Target, an HPt domain-containing protein from Mucispirillum (possibly just one domain of it): MKVDMETLAKSTGISNIEQLKGFVNDFFTICSKDLARIPQVIEKGDNEALIRHSHNIYGAAYRLRLEDIKQAAACLVRAANNMETEKYDKLYDELAEVFTTSSLDYKETA

Starting antibody Fv: VH: QVQLVQSGAELKKPGSSVKVSCKASGYTSVFLGANWVKQAPGQGLEWIGRIYTRTGKTHYNQDFKDKATLTVDKSTNTAYMELSSLRSEDTAVYYCARWRSYYLFDWGQGTLVTVSS VL: DIQMTQSPSTLSASVGDRVTITCKASENVDNGLSWYQQKPGKAPKLLIYGASILRTGVPSRFSGSGSGTDFTLTISSLQPDDFATYYCGQSENNDITFGQGTKVEVK

Co-folded model of the target and the binder:
Amino acid sequence: MKVDMETLAKSTGISNIEQLKGFVNDFFTICSKDLARIPQVIEKGDNEALIRHSHNIYGAAYRLRLEDIKQAAACLVRAANNMETEKYDKLYDELAEVFTTSSLDYKETA
Amino acid sequence: QVQLVQSGAELKKPGSSVKVSCKASGYTSVFLGANWVKQAPGQGLEWIGRIYTRTGKTHYNQDFKDKATLTVDKSTNTAYMELSSLRSEDTAVYYCARWRSYYLFDWGQGTLVTVSS
Amino acid sequence: DIQMTQSPSTLSASVGDRVTITCKASENVDNGLSWYQQKPGKAPKLLIYGASILRTGVPSRFSGSGSGTDFTLTISSLQPDDFATYYCGQSENNDITFGQGTKVEVK
């Protein structure tokens, strides 16, 4: 997704653009670690950890109104809560794609 | 478990082109990110570029921008790389690799392209 | 352009040795570093991602450490299966860059 500061400032109610940039930077830095752990926890069958990591990304994206990332994370959280293990790899790949493309796009324009 | 199967070895003349395929199997999900890597004989790894299968968006190593063209067929879960205007320095093994969260988790077996007069 | 510098280029070792390979990035890559193993005639295999996360199925004698610009791959007790070439790779920006490789060979 495109990370547009003016749009995010309106949707989050955060008018200080420098502070908002800080929150977005922290989001990509912190949540990239959750994203990196998910393949291992899927391979181990650790469903509790899968829910925890995916929900951390969901919650942070929700608070920052990063809607495409939030939606992809929500799909993985829902699949994990329902134990739909056959969907995990696909839903993770969709989350990882939107997360990484958004992160790299943001870094190029910031 | 994901397997990436590449097309077979190619022997080409200078000035021609070649198209290498990489088909993902082992699960039914979309092949979401395909990277291509060159390894010339006795050399290290050199990244060529990446294509996102969902959007068709591409990113190229500047050194390969005029050499390689990446495409994807979502219906067959197959990524393609075309190398144009082949020269002897294009002789290499070419790998496809699946992108997951910034890392190359799965690699194809490699395709030897030999460019010889 | 982020440059990755590995050292050493070649390392002679015996079974049982502790092997240490370093990788230095020209810019901060945070924890966005991976390690690959390649044997002759074979594709690279991902060993470690996120600087320190061991891929499932990789023996626990392999470990990765570091963040920012300085990274280390350690093999705690070299086994016959570990003679190979090792590459680090980074993907912090849109480009992927690899180190030059480290060949671990029989002493």

Numbering is sequential along each chain. Binder residues carry VH or VL, and all others belong to the target. The structures and binding outcomes described here are computed, not measured.

The site is a helical surface spanning T29 to E43 and D89 to E108. Its acidic residues include D89, D93, E97 and D105, its basic ones K33, R37 and K107, and its nonpolar ones L35, A36, P39, F99 and L104. VH mostly faces the second stretch, while VL reaches both. Each variant is made from the baseline, the best design so far.

## Variant 1: VL G32H

VL G32, in CDR-L1, makes no steady contact with the target. With histidine there, binding is predicted to be much tighter, and this becomes the baseline.

The histidine packs against S32 and hydrogen-bonds to it, though VH F105 loses its contact with P39. A polar ring probably suits this spot because it spans a gap that glycine leaves empty and meets a hydroxyl on the far side.

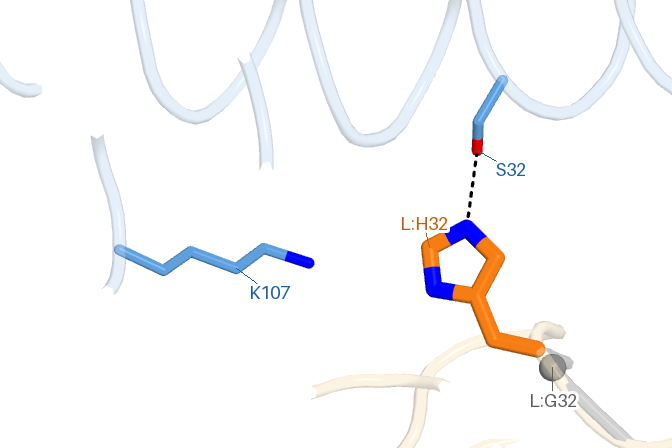
VL G32H with target S32 and K107, showing the old side chain in gray, the new one in orange and target residues in blue. Throughout, dashed lines are the polar contacts of just the one model drawn; a bond that most other predictions lack is treated as absent in the text.

## Variant 2: VL I53E and VL E92W

VL I53, in CDR-L2, rests on A36, R37 and Q40. VL E92, in CDR-L3, holds K107 by a salt bridge and a backbone hydrogen bond. The predicted outcome of replacing both is a loss of affinity, so the baseline stands.

VL E53 forms a salt bridge with R37 but gives up A36 and Q40. VL W92 keeps the backbone bond and packs on K107 in place of the salt bridge. VL H32 also loses its hydrogen bond to S32. Either substitution could be responsible.

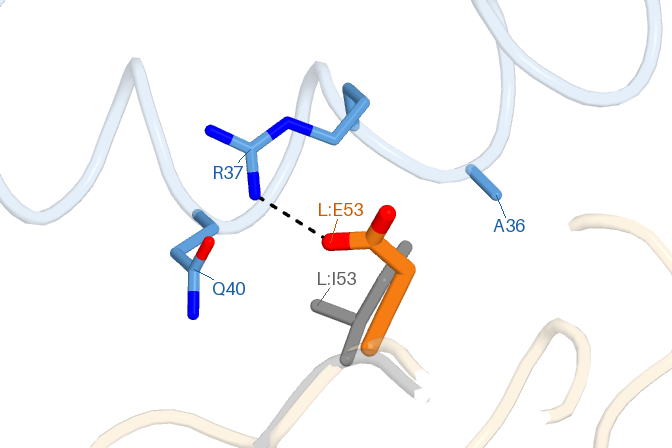
VL I53E with target A36, R37 and Q40.

## Variant 3: VH Y27W

VH Y27, in CDR-H1, only grazes D89, K90 and D93. For tryptophan, the computed call is no real difference, and tyrosine stays.

The larger ring finds no steady contact, while elsewhere VL Y49 gains a hydrogen bond to the Q40 backbone. The tyrosine's light touch apparently contributes little in this baseline.

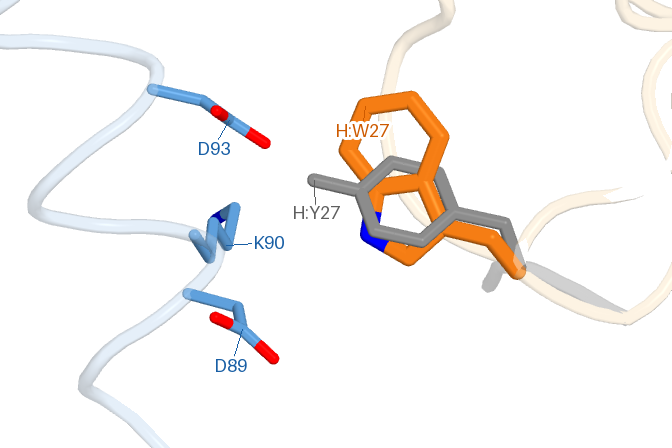
VH Y27W with target D89, K90 and D93.

## Variant 4: VL N31D

VL N31, in CDR-L1, hydrogen-bonds to S32. With aspartate in its place, predicted binding holds steady, and the substitution is not kept.

The aspartate forms a salt bridge with K33 instead. One polar interaction replaces another, and the charge pair probably earns little once the cost of shedding water is paid.

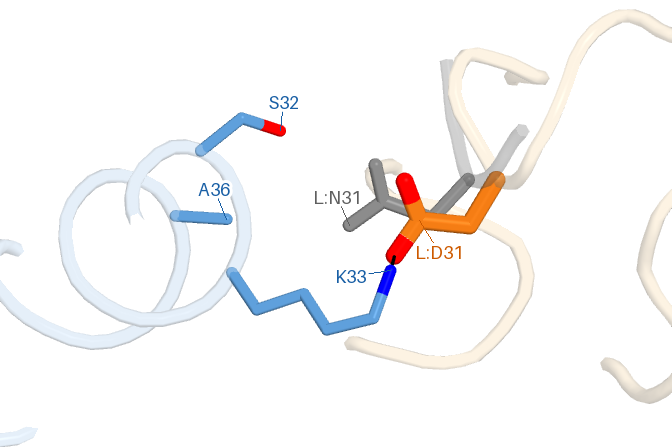
VL N31D with target S32, K33 and A36.

## Variant 5: VH S101W

VH S101, in CDR-H3, lies in light contact with L35, Y92, A96 and T100. The tryptophan variant is predicted to bind far more loosely than the baseline and is dropped.

The new ring merely brushes Y92. VH Y102 loses its contacts with F99 and S103, and VL I53 loses A36, while VH Y52 and VH T55 pick up E97. The likely explanation is that tryptophan does not fit and pushes its neighbors out of position.

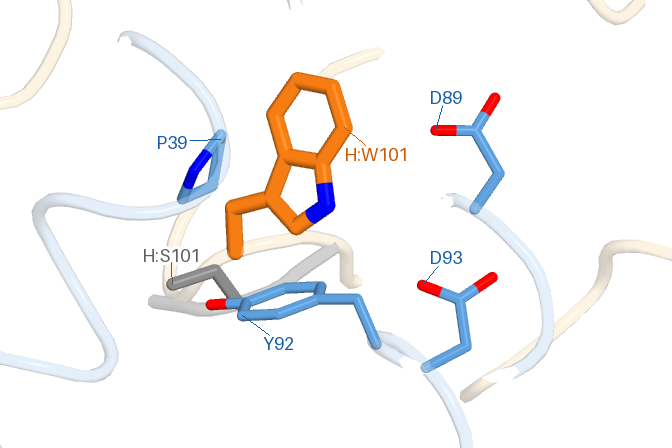
VH S101W with target P39, D89, Y92 and D93, the old binder laid onto the new pose.

## Variant 6: VL Y49D and VL S91G

VL Y49, a framework residue, skims A36, P39 and Q40, and VL S91, in CDR-L3, skims L104. Together the substitutions bring a large predicted loss of affinity, and neither is kept.

The complex cannot be modelled with confidence, so there are no new contacts to read. A charge beside A36 and P39 could be costly, as could a more flexible CDR-L3, but the two effects cannot be separated.

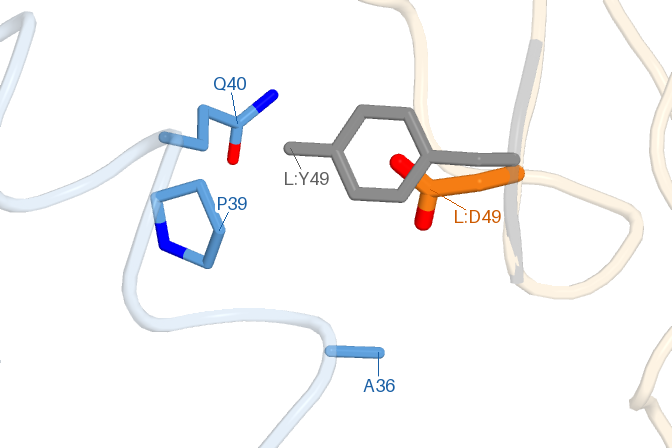
VL Y49D with target A36, P39 and Q40, the variant laid onto the earlier design's pose.

## Variant 7: VH Y102T

VH Y102, in CDR-H3, packs against F99, T100 and L104 and hydrogen-bonds to S103. The computed call for threonine is worse, so the baseline is unchanged.

Threonine retains only T100, and a new contact between VL N31 and K33 does not compensate. The short side chain seems unable to cover the nonpolar patch as the ring does.

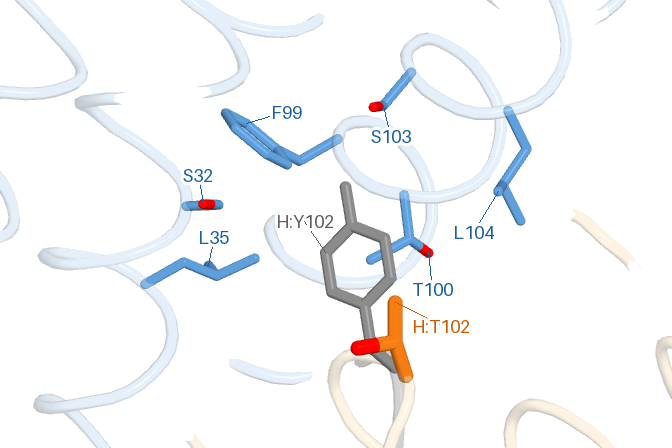
VH Y102T with target S32, L35, F99, T100, S103 and L104.

## Variant 8: VL S52Q

VL S52, in CDR-L2, makes glancing contact with R37. Modelled binding is about the same with glutamine, and serine stays.

Despite its longer reach, glutamine also just grazes R37. This position probably lies too far out on the rim for a neutral polar swap to matter.

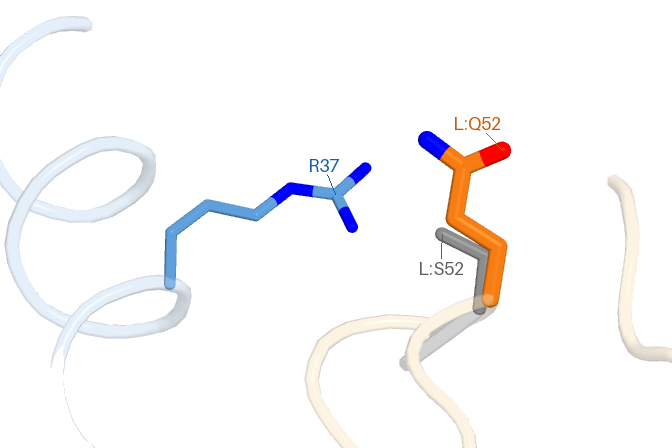
VL S52Q with target R37.

## Variant 9: VH Y102D

Here aspartate replaces the CDR-H3 tyrosine that contacts F99, T100, S103 and L104. Binding is predicted to be far looser, and tyrosine is retained.

No reliable pose emerges. Like threonine, aspartate removes the ring, but it would also put a charge against F99 and L104 on an already acidic helix, which may explain the heavier penalty.

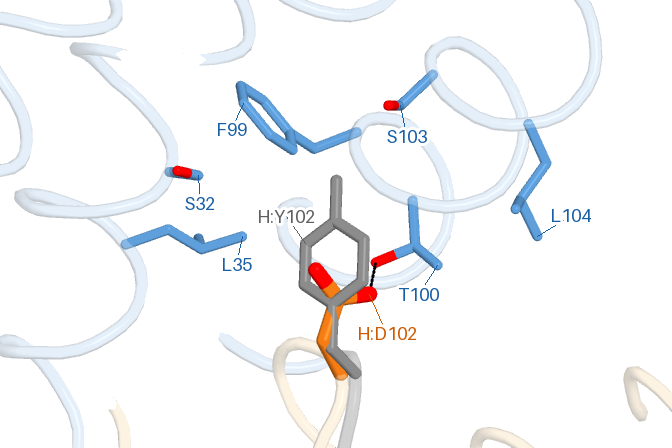
VH Y102D with target S32, L35, F99, T100, S103 and L104.

## Variant 10: VH S101G

The CDR-H3 serine that lightly touches L35, Y92, A96 and T100 now becomes glycine. The predicted outcome is a gain of affinity, making this the new baseline.

Glycine brushes the same residues, and neighboring VH Y102 now packs on L35 too. Taken with the tryptophan result, this suggests a cramped spot where removing the side chain, or freeing the backbone, lets the loop settle better.

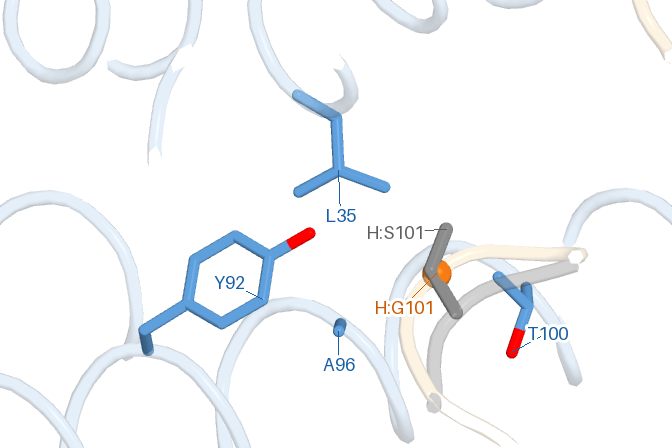
VH S101G with target L35, Y92, A96 and T100.

## Variant 11: VL E92Y

VL E92 still holds K107 through its salt bridge and backbone hydrogen bond. For tyrosine, the computed call is no difference, and the baseline stands.

The backbone bond survives, and the ring packs against the lysine. That packing appears to be worth about as much as the salt bridge it replaces.

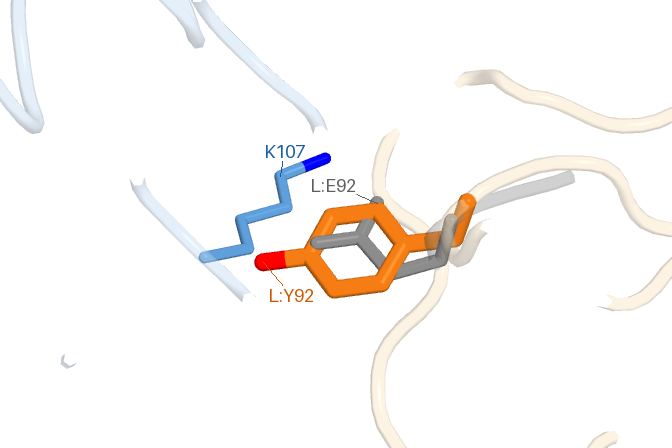
VL E92Y with target K107.

## Variant 12: VH A34I and VL E92Y

VH A34, in CDR-H1, has no steady target contact, and VL E92 engages K107 as before. With both replaced, predicted binding improves, and both substitutions enter the baseline.

VL Y92 behaves as it does alone, and VH I34 makes no steady contact either. Nearby, however, VH F31 now packs on D93, E94 and E97, while VH L32 lets go of D93. Since VL E92Y is neutral by itself, the gain probably comes from VH A34I, alone or in concert with it, perhaps by reshaping CDR-H1 from within.

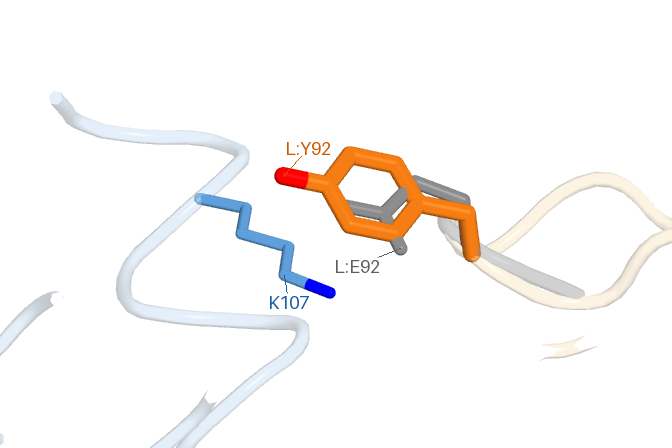
VL E92Y with target K107.

## Variant 13: VH R100G

VH R100, in CDR-H3, forms salt bridges with D89 and D93 and packs on Y92. The glycine variant is predicted to bind much more loosely and is set aside.

The binder no longer has a well-defined pose. Arginine likely serves as an anchor, offering charge to both aspartates and a long flank to the tyrosine. Glycine offers neither and may also leave the loop too flexible.

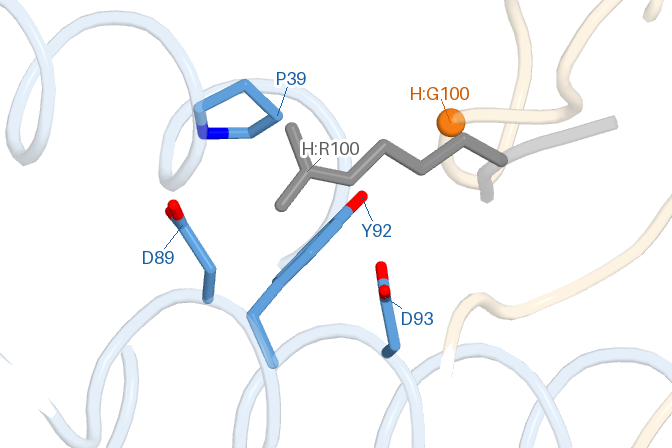
VH R100G with target P39, D89, Y92 and D93.

## Variant 14: VH F105V and VL I53W

VH F105, in CDR-H3, packs on P39 in this baseline, and VL I53 on A36, R37 and Q40. The pair gives a predicted loss of affinity and is not carried forward.

Valine loses P39, tryptophan keeps the isoleucine's partners, and the pose shifts. CDR-H2 gains contacts with E97 and T100, but VH F31 comes off E97, VH W99 off L104 and VH Y102 off F99. The smaller residue, the bulkier one or both could drive the shift.

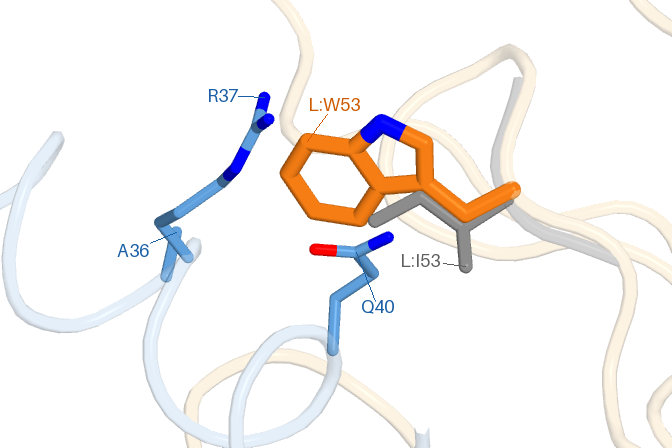
VL I53W with target A36, R37 and Q40, the old binder laid onto the new pose.

## Variant 15: VH Y102F

Phenylalanine removes just the hydroxyl from VH Y102, which packs on F99, T100 and L104 and hydrogen-bonds to S103. The computed call is essentially no change, so tyrosine stays.

The ring packs on L35, F99, T100, S103 and L104 without the hydrogen bond, while VH W99 loses L104. Alongside threonine and aspartate, this points to the aromatic ring as the part that matters.

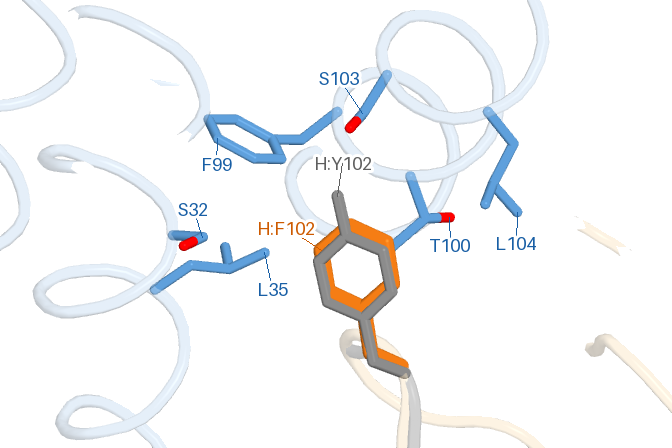
VH Y102F with target S32, L35, F99, T100, S103 and L104.

## The final design

The best design is variant 12, carrying VH A34I, VH S101G, VL G32H and VL E92Y. Its interface is modelled with confidence, and it is predicted to bind far better than the starting Fv.

Final sequence: VH: QVQLVQSGAELKKPGSSVKVSCKASGYTSVFLGINWVKQAPGQGLEWIGRIYTRTGKTHYNQDFKDKATLTVDKSTNTAYMELSSLRSEDTAVYYCARWRGYYLFDWGQGTLVTVSS VL: DIQMTQSPSTLSASVGDRVTITCKASENVDNHLSWYQQKPGKAPKLLIYGASILRTGVPSRFSGSGSGTDFTLTISSLQPDDFATYYCGQSYNNDITFGQGTKVEVK

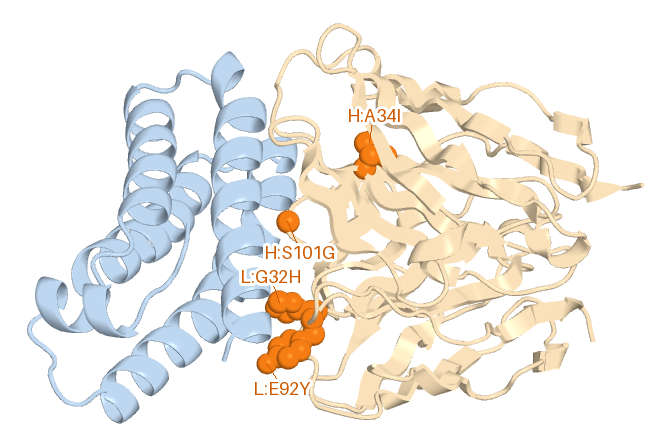
The final complex, with the target in pale blue, the binder in pale orange and side chains that differ from the start as orange spheres.

## What this target wants

The predictions favor an interface built around CDR-H3: arginine at VH 100 against D89, D93 and Y92, glycine at VH 101, and an aromatic ring at VH 102 over F99, T100 and L104. VH R98, VH R54 and VH K57 add salt bridges to D93, E97 and D105, though none is varied here.

Beyond that loop, they favor histidine at VL 32 to reach S32 and, with VL Y92 present, isoleucine at VH 34. VL 92 accepts glutamate or tyrosine against K107, and the single swaps at VH 27, VL 31 and VL 52 make little difference.

They argue against stripping the side chain from VH 100, adding bulk at VH 101, or putting a short polar or acidic residue at VH 102. VL Y49, VL I53, VL S91 and VH F105 are safest left alone, although each is changed only as part of a pair. A new salt bridge is no guarantee of better predicted binding when it displaces an existing contact.